An exposed strand edge asks a binder for backbone hydrogen bonds, while the side chains around it ask for quite different things. On this target, an M41 family peptidase from Pseudonocardiaceae (possibly a single domain of it), tryptophans and charged residues cover one face of the sheet, and helices line a groove on the other.

The target sequence is: MTTAAQQAVYAIETLAHHEAAHAVIALVGGGTAPKVRIWQASPTRWRGWTDMTFNETPEGDEAAALALLAGVPAERFWLEAHNVPRSRWPHDVEGSGARDRQLVHECLARIPRDQRPTFQAMQSKAERLVITHWDRITDLAARLVADQCVHHVTR

The starting minibinder, 73 residues long, is: MTKEEIEAVEEQLFAAYKKLDIAIEKGDKEAEAEAEVEIARLEQILRDARPGINRIFLLSAPVDDSEKARKRQ

Here is the predicted structure of the unmutated complex.
């Protein structure tokens, strides 16, 4: 049986893991994560913001694409790990990454064609990275839930 | 821009996102459009303020089209 309080937990935890995944995978790829923040923007809606930077190189663009693609898998993995049936998911998890995917296409477009990975390959690699770094992602997400803002995320 | 000025713009951006979500929840299309314009302006200021680093401002929020949210308004 799911209560309103439980649904609120699902919403903030999925968002926190989404943003934490951006930051952790950015660090894994050699980027930075100066600030990660979540906030309640309305009674029913949480938002998040991950400030991250990457070098202006094909390697940096690839790292950025991986970090951008990490958010949705982290939401899904958290919900699955907590046995939340799909009918109780707090929002459209795939839709939460729509902005991220737009940015991924921009990052990939900057990579020279002969070095450019496919979107599908990047998506698969991002999922594997989220799995590999799950403990770090969950630890940062817990800090986000508690403090709502984390500065200078480190490895 | 100074560190304090950047932080002030960041706070304005967060407030603008709060306005956006309120507008979406109410179905107020004019307020929604106004918030989106303000967000785009503030994001550009932040991108311009941090030259020399490929800065990506990632905004990730669950899309909440819940019938419950609309019915409570």
């Amino acid at each position: 049986m799911t209560t309103a309080a439980q649904q609120a937990v699902y919403a903030i935890e999925t968002l926190a893991h989404h943003e934490a995944a951006h930051a952790v995978i950015a660090l894994v790829g050699g980027g930075t994560a100066p600030k990660v923040r979540i906030w309640q923007a309305s009674p029913t809606r949480w938002r998040g913001w991950t400030d991250m930077t990457f070098n202006e190189t094909p390697e940096g663009d690839e790292a950025a694409a991986l970090a951008l693609l990490a958010g949705v898998p982290a939401e899904r993995f958290w919900l699955e790990a907590h046995n939340v049936p799909r009918s109780r998911w707090p929002h459209d998890v795939e839709g939460s990454g729509a902005r991220d995917r737009q940015l991924v296409h921009e990052c990939l477009a900057r990579i020279p064609r002969d070095q450019r990975p496919t979107f599908q390959a990047m998506q698969s690699k991002a999922e594997r990275l989220v799995i590999t770094h799950w403990d770090r992602i969950t630890d940062l997400a817990a800090r986000l839930v508690a403090d709502q803002c984390v500065h200078h995320v480190t490895r | 821009m100074t560190k304090e000025e950047i932080e002030a713009v960041e706070e304005q951006l967060f407030a603008a996102y709060k306005k956006l979500d309120i507008a979406i929840e109410k179905g107020d299309k004019e307020a929604e459009a106004e918030a989106e314009v303000e967000i785009a302006r503030l994001e550009q200021i932040l991108r311009d303020a941090r030259p020399g680093i490929n800065r990506i401002f990632l905004l990730s929020a669950p899309v909440d089209d819940s019938e419950k949210a609309r019915k409570r308004q």

All the complexes here are modeled, and the binding outcomes are predicted from them rather than measured. The binder lays its first helix across target W39 and W49 and pairs a strand with the target's edge from G48 to F54. Each variant is made from the best design so far, the incumbent, and compared with it. Residues belong to the binder unless assigned to the target.

P62R replaces a strand proline that only grazes target R45, W46 and H91. The variant scores level with the incumbent and is set aside. The arginine lies near target R45, a like charge, and finds no favorable partner.

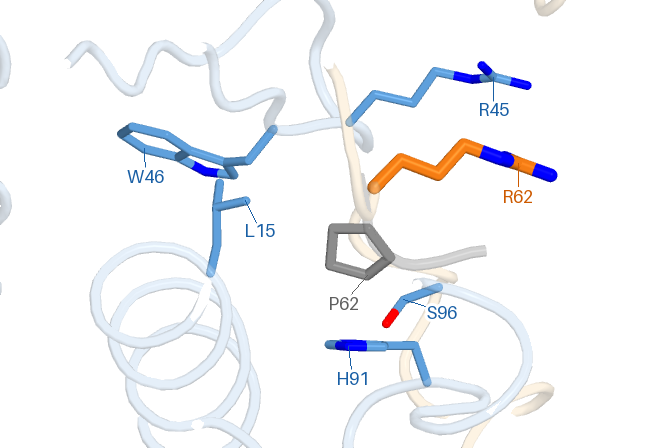
P62R beside target R45, W46 and H91, with the old side chain gray, the new one orange and target residues blue. In every panel, a dashed line is a polar contact in that particular model; only those that persist from model to model count as bonds in the text.

I56K changes a strand residue that pairs with the backbone of target M52 and rests against target F54 and L68. In silico it makes little difference, and I56 stays. The lysine keeps only glancing contacts, though new packing by V63 and D64 may compensate.

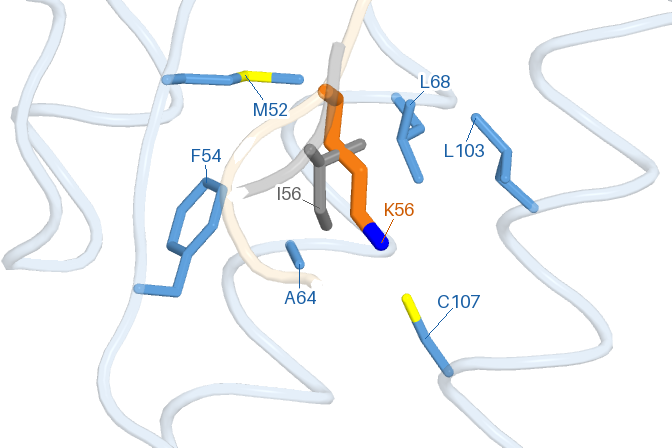
I56K among target M52, F54, A64 and L68.

A61T alters a strand alanine in marginal contact with target W46, R47 and S96. This variant scores far above the incumbent and replaces it. The threonine packs against target L15 and H18, hydrogen-bonds to target E19 and pairs with the backbone of target G48. Its methyl and hydroxyl plausibly suit this partly polar pocket. The pose also shifts: T61 and R55 take the backbone partners first held by S60 and N54, suggesting that the strand slips by one residue.

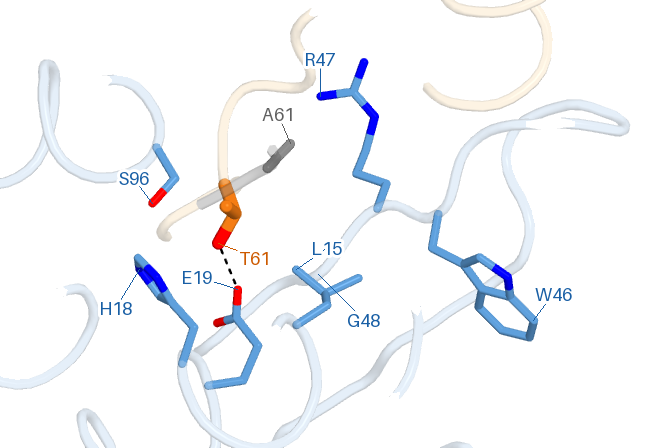
A61T with target L15, H18, E19 and G48.

N54E falls at the start of the strand, where the asparagine now just brushes target F54, N55 and E56. It outperforms the incumbent in silico and is kept. The glutamate leans on target T53 without forming a salt bridge, so the gain may be indirect: I24 reaches target R45, and T61 adds a hydrogen bond to target H18.

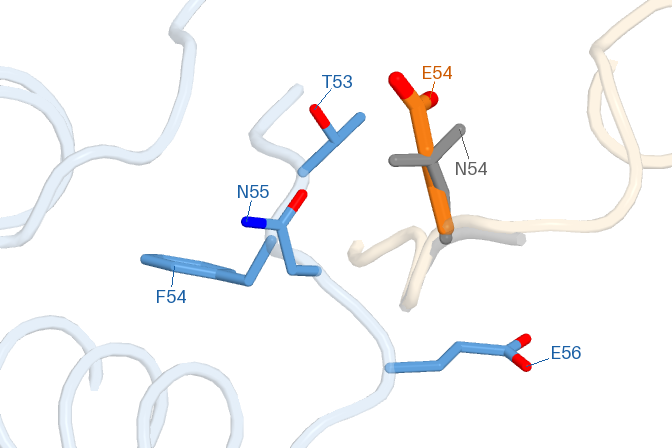
N54E alongside target T53, F54, N55 and E56.

I56L swaps isomers at a position that now only skims target M52 and T53. The result scores far below the incumbent. Leucine makes similarly faint contacts, and R55 loses its packing against target F54. The contacts hardly explain so large a drop.

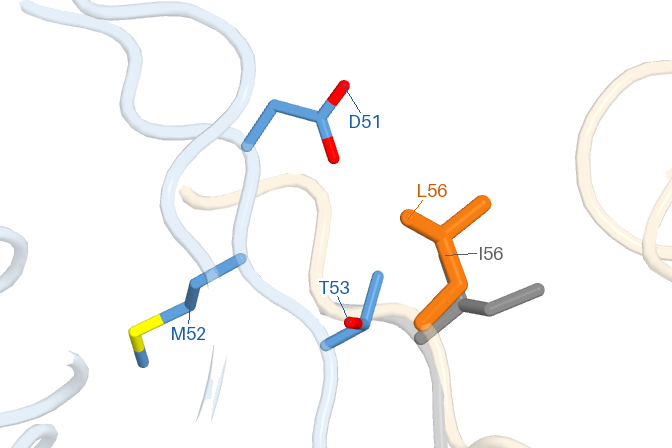
I56L near target D51, M52 and T53.

In the first helix, F14V replaces a ring that lies against target R37, W39 and W49. The variant underperforms by a wide margin. Valine still meets target R37 and W39 but misses W49, probably because it is too short to span the patch. D65 and S66 also lose their hold on target T44.

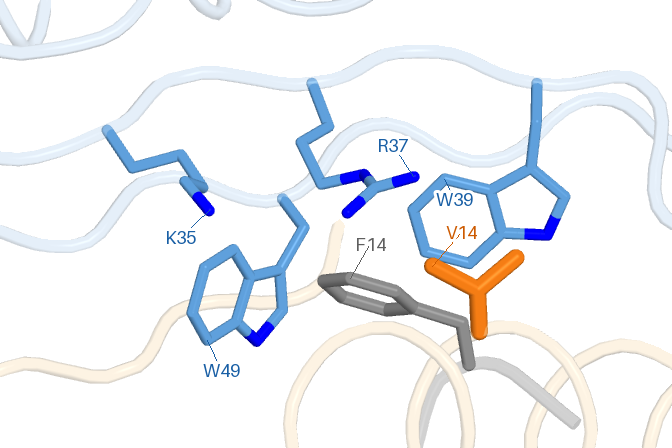
F14V facing target K35, R37, W39 and W49.

D65L sits in the loop after the strand, where aspartate touches target A11 and pairs with the backbone of target T44. It scores above the incumbent and carries forward. Leucine preserves those contacts and adds target P90, although S66 leaves target T44. A nonpolar side chain likely suits these alanine and proline neighbors better than a carboxylate does.

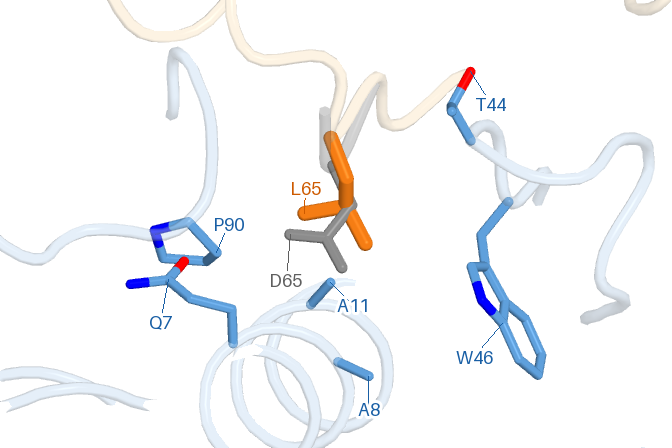
D65L with target A8, A11, T44 and P90.

I22V and S60K come together. Helix residue I22 scarcely reaches target A41 and S42, while strand residue S60 hydrogen-bonds to target R47. The pair scores far below the incumbent. V22 has no stable contact, and K60 packs against target L15, H18 and G48 and forms a salt bridge with target E75. The pose shifts, costing the helix its salt bridges to target K35 and R37. Lysine may be intruding on the pocket used by T61, but neither edit is tested alone.

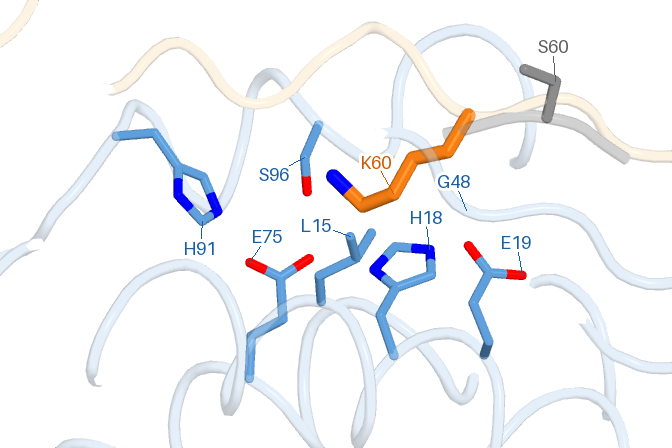
S60K amid target L15, H18, G48 and E75.

K18T is combined with I56T. The helix lysine lies against target W39 and A41, and the isoleucine lightly touches target M52 and T53. This variant outperforms the incumbent in silico, and both edits are kept. T18 hydrogen-bonds to target W39 while retaining A41, and T56 settles against target T53. Either edit could be responsible. Threonine shares the strand-favoring beta branch that isoleucine has and leucine lacks, which may matter in this pose, although unbranched lysine is tolerated in the starting one.

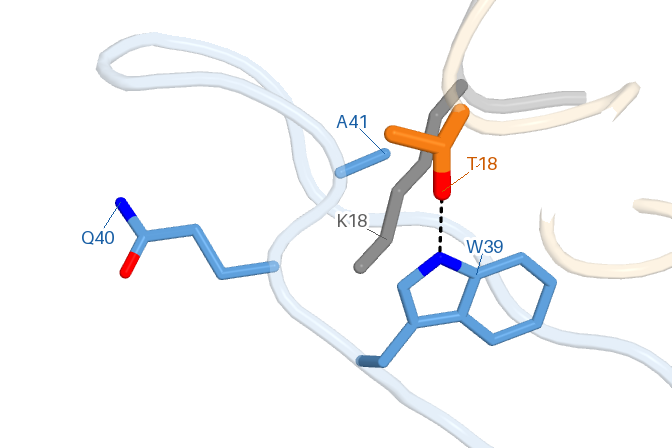
K18T next to target W39, Q40 and A41.

F14W enlarges the ring that now contacts target K35, R37, W39 and W49. The two designs score about the same, so F14 remains. Tryptophan has the same partners, suggesting that phenylalanine already covers the useful surface.

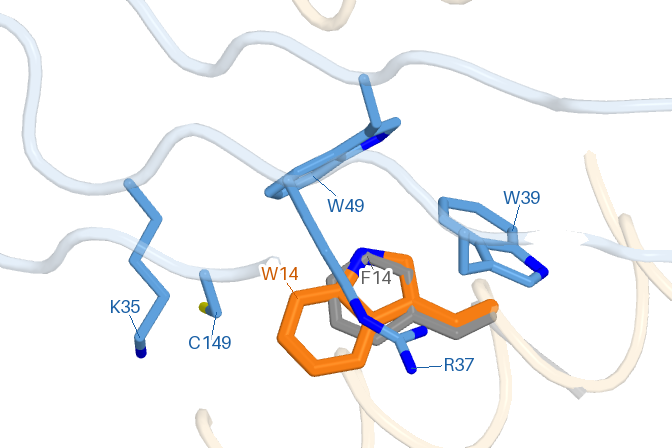
F14W opposite target K35, R37, W39 and W49.

R50M changes the loop arginine that forms a salt bridge with target D51. The variant scores below the incumbent. Methionine merely grazes target T53, and losing the charge pair with no packing in return is the likely cost.

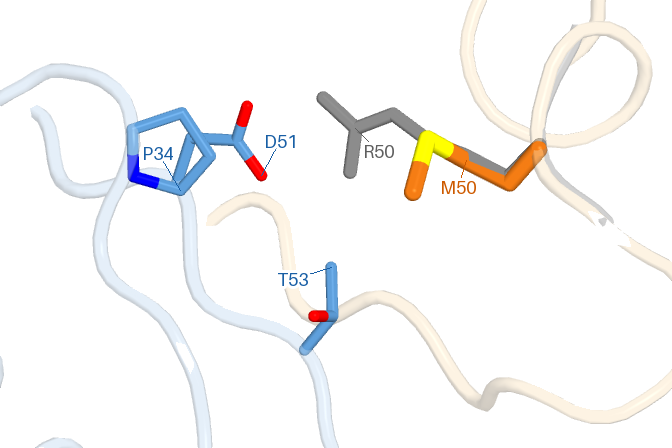
R50M near target P34, D51 and T53.

L58F replaces a strand leucine now resting on target W49 and D51. It neither outperforms nor underperforms, and the incumbent stands. The ring meets the same residues, so this position appears to have room for extra bulk without rewarding it.

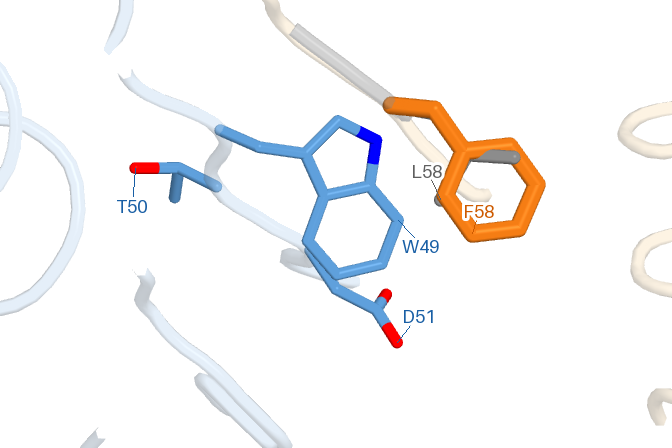
L58F beside target W49, T50 and D51.

L59D and V63A both alter the strand. L59 packs against target H22, M52 and L68, and V63 against target A11, L15 and H91. Together the edits underperform heavily in silico. Backbone pairing survives, but D59 trades its packing for a hydrogen bond to target H22 and sits near the acidic target E19 and D100. A63 touches target L15 and W46, losing A11 and H91. Charge repulsion and lost nonpolar contact are both plausible causes, and this variant cannot separate them.

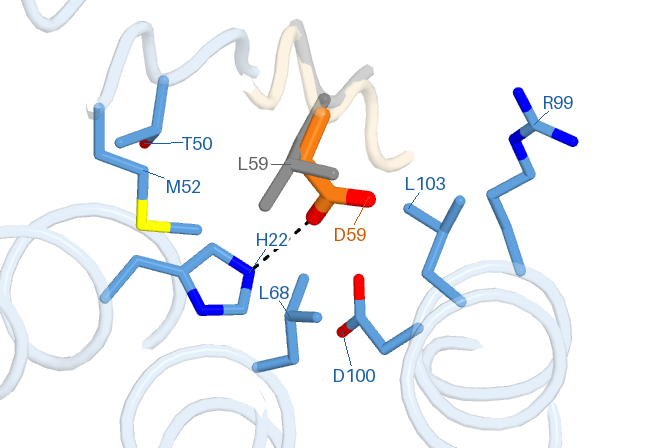
L59D among target H22, M52, L68 and D100.

E10Q neutralizes a helix glutamate that forms a salt bridge with target K35 while lying close to target D51. The variant scores on a par with the incumbent and is not kept. Glutamine hydrogen-bonds to target K35 and still packs against it, so the lost attraction and relieved repulsion may cancel.

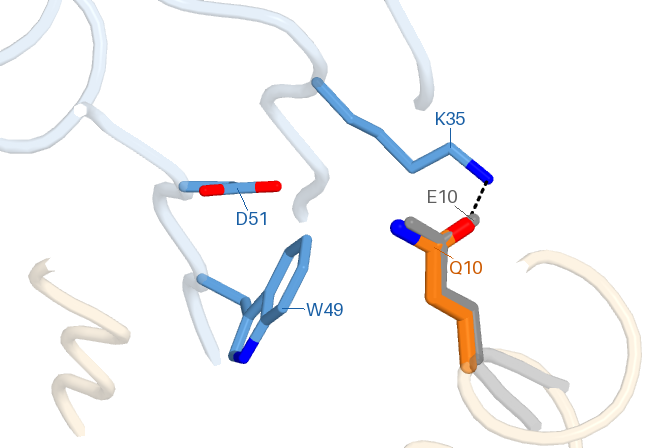
E10Q with target K35, W49 and D51.

L59V shortens the leucine lodged against target H22, M52 and L68. In silico the result is a tie, leaving L59 in place. Valine holds the backbone bond to target T50 and the contact with target L68, which suggests that a smaller nonpolar residue is enough here.

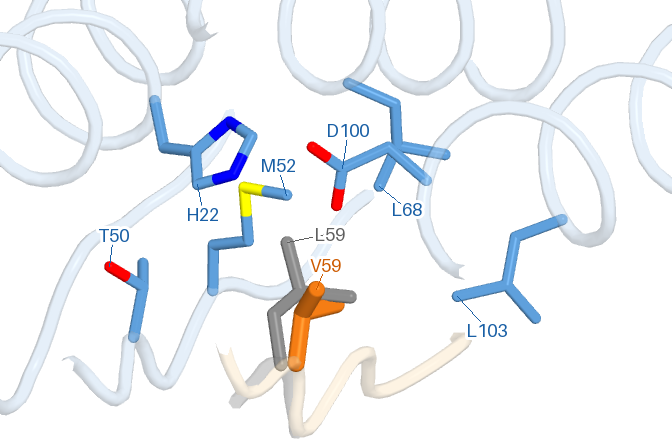
L59V alongside target H22, T50, M52 and L68.

F14M puts a flexible chain in place of the ring spanning target K35, R37, W39 and W49. It scores below the incumbent. Methionine loses target K35 but, unlike valine, still reaches target W49. Across the residues tried here, the pattern fits a need for both reach and a broad aromatic face.

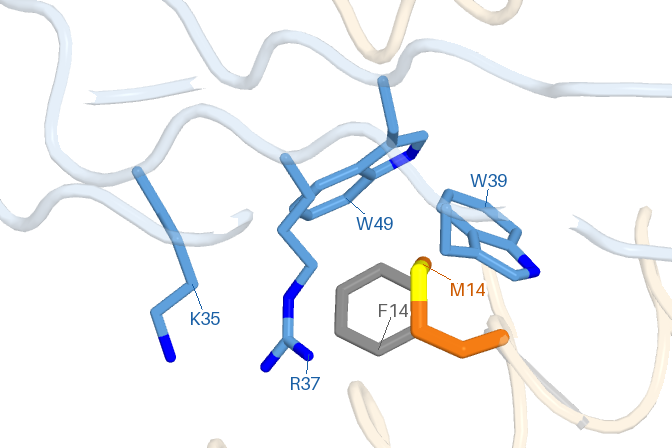
F14M facing target K35, R37, W39 and W49.

The best design overall carries K18T, N54E, I56T, A61T and D65L. It scores far above the start, and its interface is predicted with confidence.

Its sequence is: MTKEEIEAVEEQLFAAYTKLDIAIEKGDKEAEAEAEVEIARLEQILRDARPGIERTFLLSTPVDLSEKARKRQ

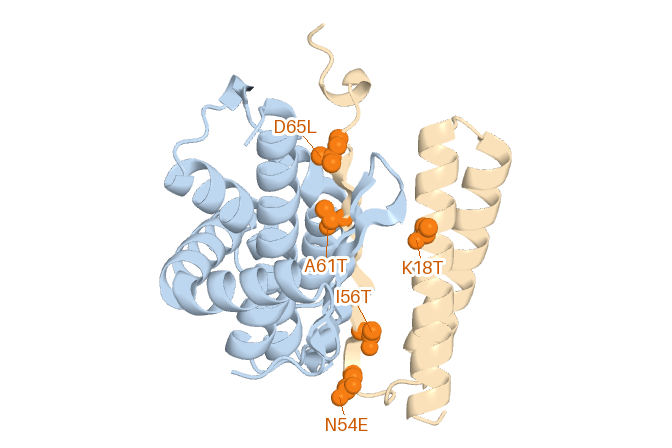
The whole final complex, with the target pale blue, the binder pale orange and side chains that differ from the start shown as orange spheres.

The predictions favor a binder that pairs its backbone along the target's edge from T44 to E56 and covers the neighboring sheet with a helix. On the strand, the clearest preference is for threonine over alanine at 61, where it can both pack and hydrogen-bond near target L15, H18 and E19. Nonpolar F57, L59 and V63 face the target's helices, with valine acceptable at 59, and leucine is favored over aspartate at 65. Position 58 accepts leucine or phenylalanine, while 56 appears to prefer a beta-branched residue in this pose.

On the helix, the models favor an aromatic ring at 14 against target W39 and W49, flanked by L13 and Y17. Polar contacts surround it: T18 with target W39, D21 with target R45 and R47, E25 with target S42 and T44, and loop residue R50 with target D51. Of these polar residues, only R50 is tested alone. The predictions disfavor valine or methionine at 14, leucine at 56 and methionine at 50. They also argue against aspartate at 59 and lysine at 60, though each is seen only alongside another edit.